# Side-chain changes in a minibinder against an arrestin-like protein

The target was an arrestin-like N-terminal domain-containing protein from Gammaproteobacteria.

Target sequence: MAVIYTLTKSPLVKSGGQLYWDIDSPSEQQPLKIVNGRIVLRGWLVAEGEADSHVAVKIDHMTYSFPFNTKRPDVISAILKQPPEKHQKLRCGFDISIPFSTKIIIGLESDGVITWLEGLFFSPA

Starting minibinder, 89 residues: NQQEREEEELAKKLAVLYTELNPSNLETFLNAYDRAVAAAGGDPGALDPPAFRARFLRRQYREDPEFRRAARREFGGHRNFRRVLLPDQ

The two are predicted to dock like this:
């Protein structure tokens, strides 16, 4: 039986200044696609400063870490207002498969510290 | 409908303010969410996340003086402040 979910996004910190992000999928405007108990988490994160970083995902009581795996020259141009070629933050996008849960928290992991950015809450329609 | 969207946008900003004030506030929110799901018989479908968030924020406004002061300072002049945090009061 297919279950339709309504997504509610809840930012946990202010976007801007030193930290920008957006979650492109799942979207509040489109039906959720769950395949084999998993969903696609797609988006981008840009933080001012240096450092290798990862996408942190909290599902229930477990925390997972994923690399940024997607180049987003559009984000570098539009958000940072800088040339995207060879930009150190060019690979600021992610497109990853994660286990579905009705409560998913997305964060930025840098130097062993996680900043939680946004909660994704799903309710069956 | 437009009014509901405006109130929800303010509630999102208040939730951000709450979680930014104190490192433990995210855990407090998530634990409250889990308790609400449990009270609904373990069915997350019985819980409406925007409504839960509004109820949670109203409770924290009443019970957390740091949040109350910050909310009044940042959003006390907002036209929907009372509707979101002080309904029927």

The site lay across several target strands and their adjoining loops. Binder helix 1 followed target Pro11 to Lys14, helix 2 covered target Lys103, Ile105, Trp116 and Phe121, and helix 3 met target Thr8, Ser10, Phe121 and Ser123. All structures and binding outcomes here were computed, and none was checked by experiment.

## Mutant 1: Leu30Glu, Pro50Leu and Arg53Gln

What Leu30Glu, Pro50Leu and Arg53Gln did to predicted binding was weaken it. The original residues had met target Ile105, Thr8 and Ser10, respectively, but the mutant could not be placed reliably. A carboxylate beside isoleucine was plausibly unfavorable, although no single change could be blamed. The start remained the working design.

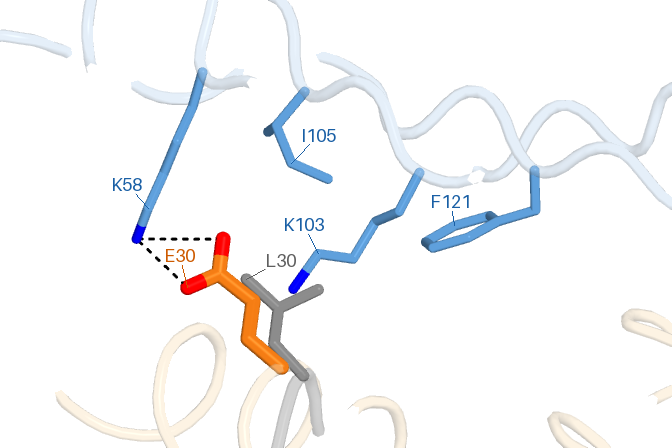
Leu30Glu near target Lys103, Ile105 and Phe121, with the old side chain gray, the new one orange and target residues blue. Dashes in these pictures mark polar contacts in a single prediction; the discussion ignores those that don't recur across predictions.

## Mutant 2: Leu47Val, Pro49Val and Pro50Arg

Together, Leu47Val, Pro49Val and Pro50Arg were expected to improve binding. Loop residue 47 still grazed target Ser123. In helix 3, Val49 kept target Thr8 and Phe121 but lost Ser123, while Arg50 traded packing on target Thr8 for glancing contacts. These contacts did not explain the gain. All three changes entered the working design.

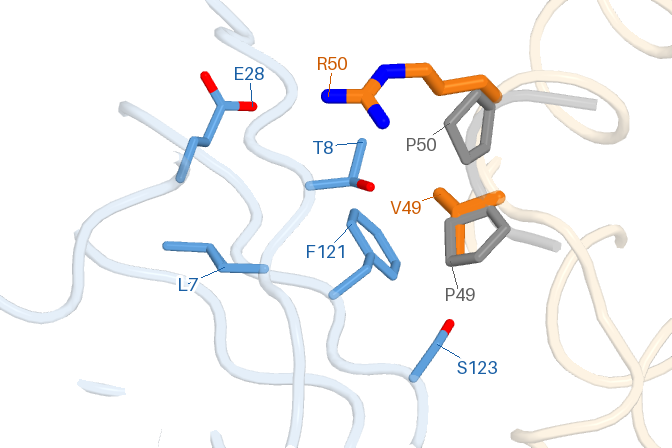
Pro49Val and Pro50Arg with target Leu7, Thr8, Glu28, Phe121 and Ser123.

## Mutant 3: Tyr33Ser

The computed verdict on Tyr33Ser was that it seemed to hurt binding badly. From helix 2, tyrosine had rested against target Lys103 and Phe121; with serine, no dependable binding mode emerged. Serine was probably too short to cover the lysine's hydrocarbon stem and the aromatic ring.

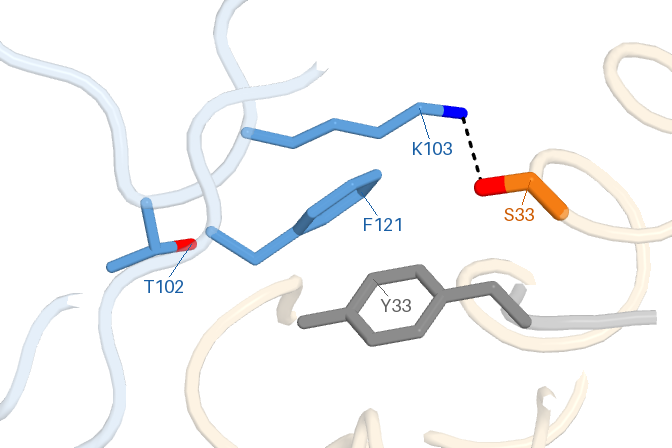
Tyr33Ser with target Thr102, Lys103 and Phe121.

## Mutant 4: Leu30Ala

When it came to Leu30Ala, predicted binding got much worse. This helix 2 leucine had packed against target Ile105, and trimming it left the binder's placement uncertain. A methyl group presumably could not fill the same hydrophobic space.

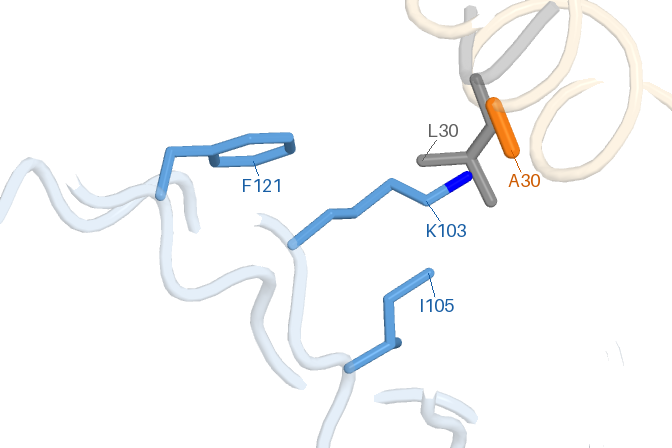
Leu30Ala with target Lys103, Ile105 and Phe121.

## Mutant 5: Val47Leu

Against the working design, Val47Leu tied on predicted affinity. Valine had only brushed target Ser123, whereas the restored leucine made a backbone hydrogen bond to it. Such a bond needs no particular side chain, and it brought no evident benefit, so Val47 stayed.

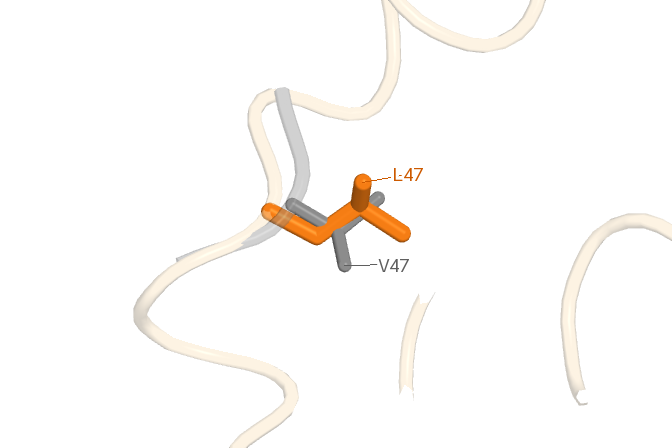
Val47Leu, with no target residue close enough to be drawn.

## Mutant 6: Arg53Thr

What Arg53Thr did to modelled binding was weaken it sharply. From helix 3, arginine had hydrogen-bonded to target Ser10 and the backbone of target Lys9. The mutant had no well-defined position on the target, and threonine likely lacked the reach to make those bonds.

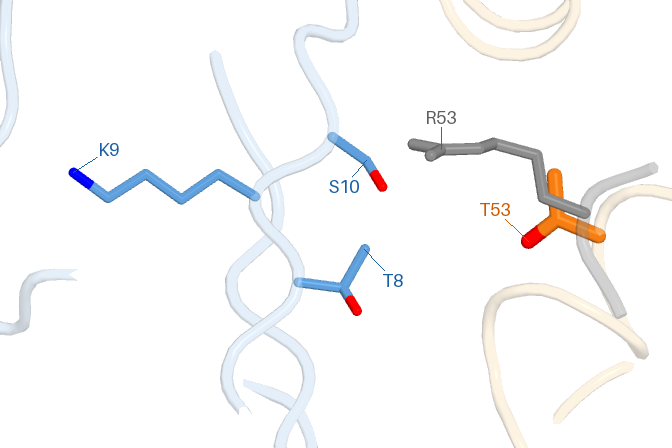
Arg53Thr with target Thr8, Lys9 and Ser10.

## Mutant 7: Val16Arg, Val47Leu and Arg50Pro

The combination of Val16Arg, Val47Leu and Arg50Pro was expected to weaken binding greatly. Val16 in helix 1 had nestled against target Pro11 to Lys14, while the other two residues made only light contact. No trustworthy complex emerged. Crowding by Arg16 was a reasonable suspicion, but this mutant did not isolate it.

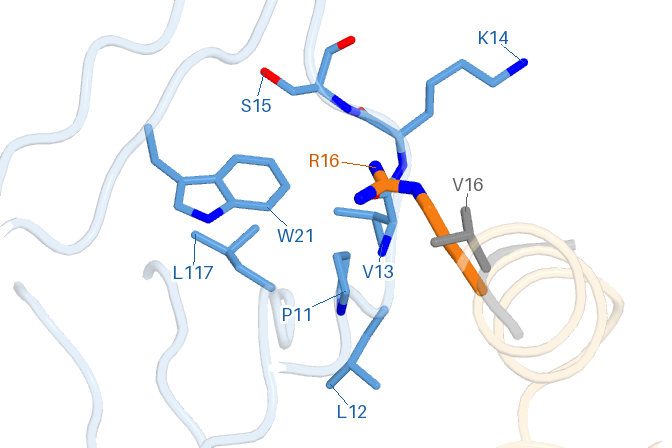
Val16Arg, with the mutant laid onto the earlier design's pose, near target Pro11 to Ser15, Trp21 and Leu117.

## Mutant 8: Glu20Tyr

The prediction for Glu20Tyr was that it seemed to hurt binding severely. The helix 1 glutamate had lain against target Val13 and hydrogen-bonded to the backbone of target Lys14. With tyrosine the docking became uncertain, perhaps because a bulky ring could not reproduce the carboxylate's bonding geometry.

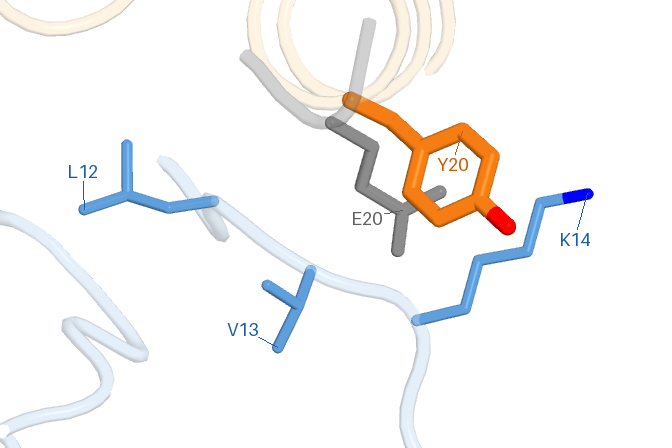
Glu20Tyr with target Leu12, Val13 and Lys14.

## Mutant 9: Val16Arg

As for Val16Arg alone, predicted binding got worse. Valine's fit against target Pro11 to Lys14 gave way to an unreliable arrangement, suggesting that a long, charged side chain suited this spot poorly. The loss was smaller than in mutant 7, so the accompanying changes had probably added to the damage there.

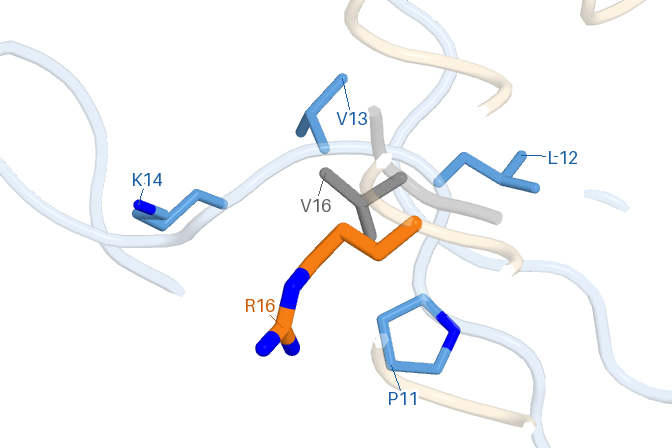
Val16Arg with target Pro11, Leu12, Val13 and Lys14.

## Mutant 10: Ala15Leu

Against the working design, Ala15Leu won on predicted affinity. In helix 1, alanine had just reached target Ser10; leucine also skimmed target Pro11 and Leu12. Elsewhere, binder Arg50 gained a hydrogen bond to target Thr8, while binder Glu8 came near the like-charged target Glu28. The extra nonpolar cover and new bond may have outweighed that repulsion. Leu15 was carried forward.

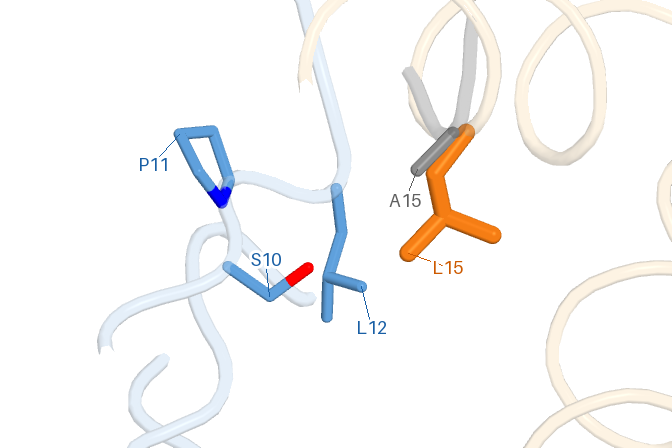
Ala15Leu with target Ser10, Pro11 and Leu12.

## Mutant 11: Pro44Leu

What Pro44Leu did to computed binding was strengthen it. The loop proline had touched target Thr102, and leucine extended that packing to target Pro124. Its longer reach may have helped, even though binder Lys12 lost a salt bridge with target Glu28 and binder Arg53 lost its bond to the target Lys9 backbone. Leu44 was kept.

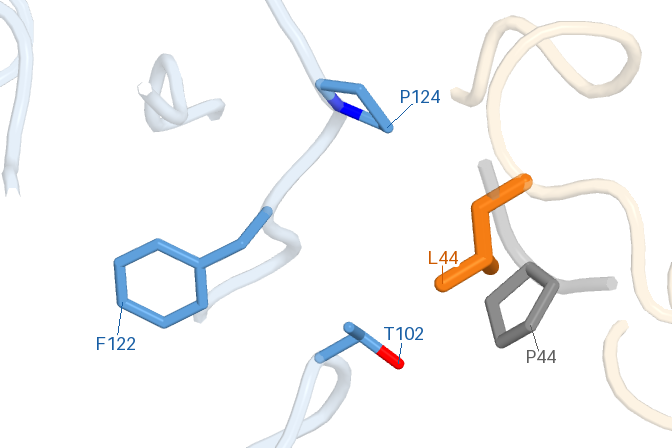
Pro44Leu with target Thr102, Phe122 and Pro124.

## Mutant 12: Val49Pro

Val49Pro was expected to improve binding. The restored proline kept target Thr8 and Phe121 and regained Ser123, and binder Arg53 recovered its bond to the target Lys9 backbone. Proline often suits the first turn of a helix and may have steadied helix 3. It joined the working design, suggesting that mutant 2 had gained despite its valine here.

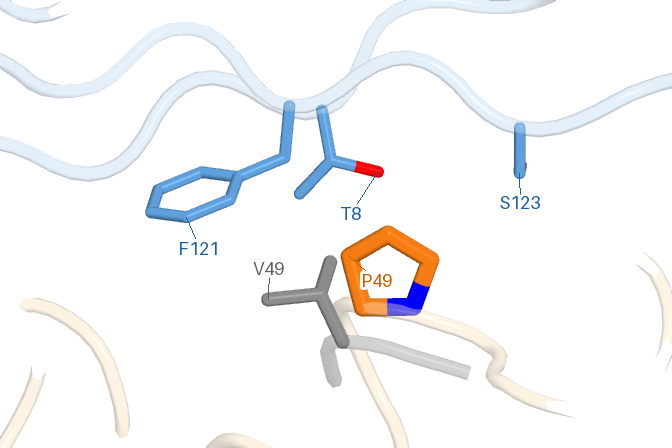
Val49Pro with target Thr8, Phe121 and Ser123.

## Mutant 13: Phe29Asn

The computed verdict on Phe29Asn was that it seemed to hurt binding greatly. In helix 2, phenylalanine had leaned on target Phe121, whereas asparagine made no lasting target contact. A small polar amide was apparently a poor substitute for packing between aromatic rings.

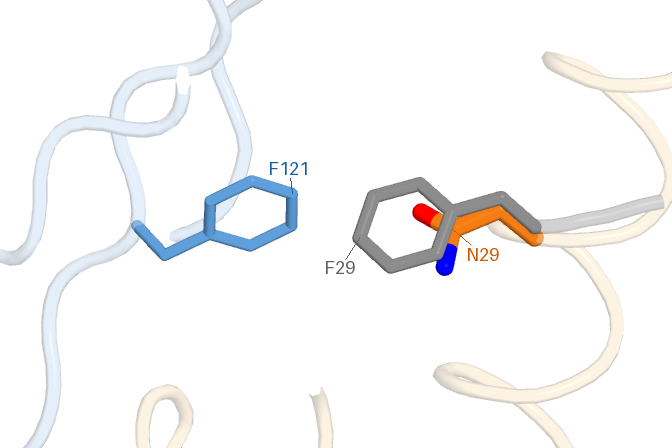
Phe29Asn with target Phe121.

## Mutant 14: Arg53Tyr

When it came to Arg53Tyr, modelled binding got far worse. Tyrosine still hydrogen-bonded to target Ser10 and packed against target Thr8, Ser10 and Phe121, but lost the bond to the target Lys9 backbone. Binder Lys12 took up that bond and left target Pro11, while binder Val16 lost target Lys14. The ring may have gained its contacts by disturbing the fit of helix 1.

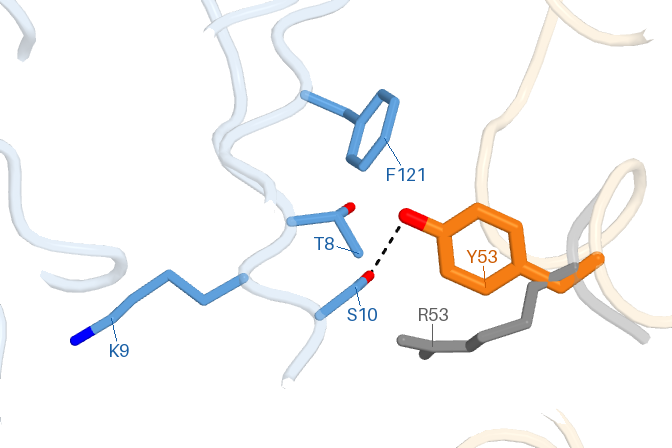
Arg53Tyr with target Thr8, Lys9, Ser10 and Phe121.

## Mutant 15: Arg53Lys

Against the working design, Arg53Lys roughly tied on predicted affinity. Lysine kept the hydrogen bond to target Ser10 but not that to the target Lys9 backbone, and binder Glu8 no longer sat near target Glu28. The backbone bond thus looked dispensable when the side chain remained long, flexible and positive. Arg53 stayed.

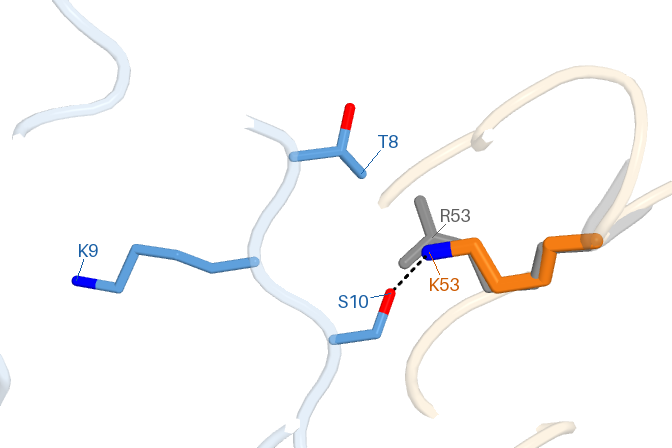
Arg53Lys with target Thr8, Lys9 and Ser10.

## Mutant 16: Val16Glu, Tyr33Met and Asp34Leu

What Val16Glu, Tyr33Met and Asp34Leu did to predicted binding was weaken it drastically. They put a charge where valine had met target Pro11 to Lys14, removed the ring against target Lys103 and Phe121, and eliminated a salt bridge with that lysine. The binder could not be positioned with confidence, and any of the three could have contributed.

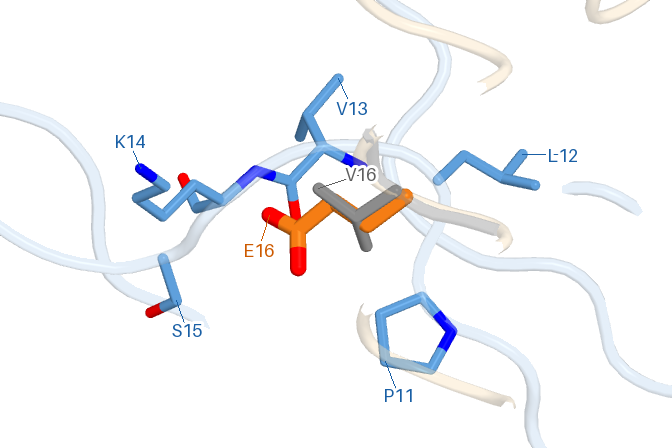
Val16Glu, with the mutant laid onto the earlier design's pose, near target Pro11 to Ser15.

## Mutant 17: Arg5Gln, Glu8Asp and Leu44Ala

Together, Arg5Gln, Glu8Asp and Leu44Ala were expected to leave binding about as it was. In helix 1, residue 5 had no stable target contact either way, and Asp8 avoided the close approach to target Glu28. Ala44 kept target Thr102 but lost Pro124. Reduced repulsion may have offset reduced packing, or both effects may have been small. None was adopted.

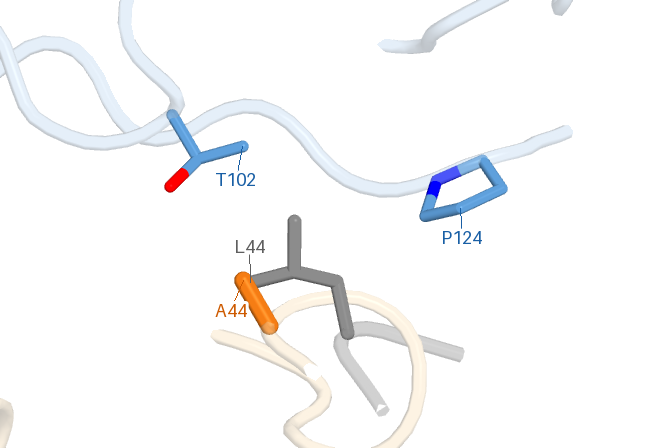
Leu44Ala with target Thr102 and Pro124.

## Mutant 18: Arg50Lys

The prediction for Arg50Lys was that it seemed not to matter for binding. Lysine lay against target Thr8 where arginine had hydrogen-bonded to it, and binder Glu27 lost its salt bridge with target Lys58. Neither polar interaction appeared decisive, and Arg50 was retained.

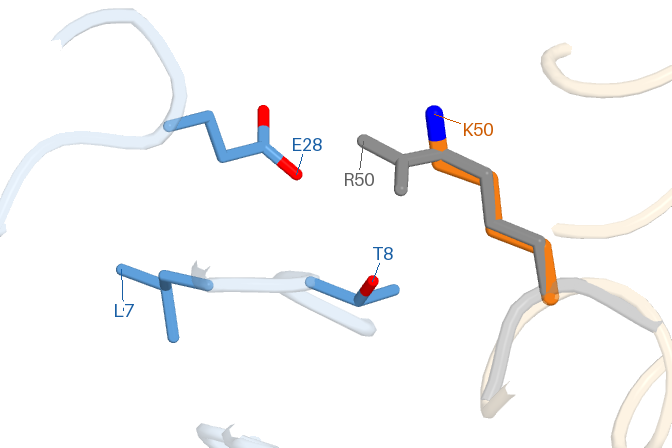
Arg50Lys with target Leu7, Thr8 and Glu28.

## The resulting design and what the target favored

The best design was mutant 12, which differed from the start by Ala15Leu, Pro44Leu, Leu47Val and Pro50Arg. Its predicted binding was far better, and its interface was modelled with confidence.

Final sequence: NQQEREEEELAKKLLVLYTELNPSNLETFLNAYDRAVAAAGGDLGAVDPRAFRARFLRRQYREDPEFRRAARREFGGHRNFRRVLLPDQ

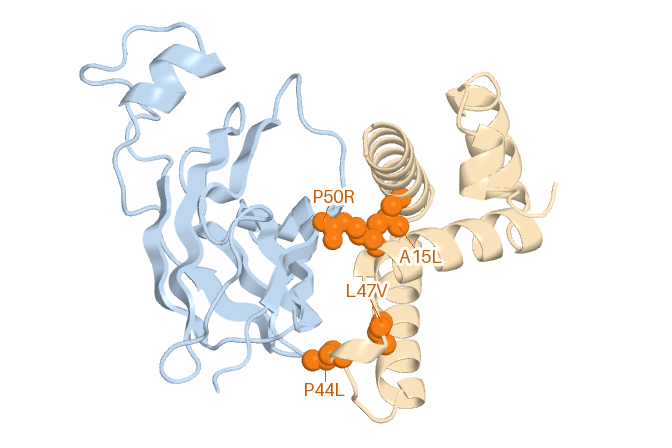
The whole final complex, with the target pale blue, the binder pale orange and side chains that differ from the start as orange spheres.

The predictions favored large hydrophobic or aromatic side chains on binder helix 2: Phe29 against target Phe121, Leu30 against target Ile105, and Tyr33 across target Lys103 and Phe121. Along the target's Pro11 to Lys14 stretch, they favored a binder with compact, nonpolar Val16 and hydrogen-bonding Glu20. At binder position 53, they preferred a long, positive side chain reaching target Ser10, either arginine or lysine.

Around these anchors, binder Leu15, Leu44 and Pro49 each improved modelled binding, while position 47 accepted valine or leucine and position 50 arginine or lysine. The predictions argued against shrinking the helix 2 anchors, placing a charged residue such as arginine at 16, or using tyrosine at 20 and threonine or tyrosine at 53.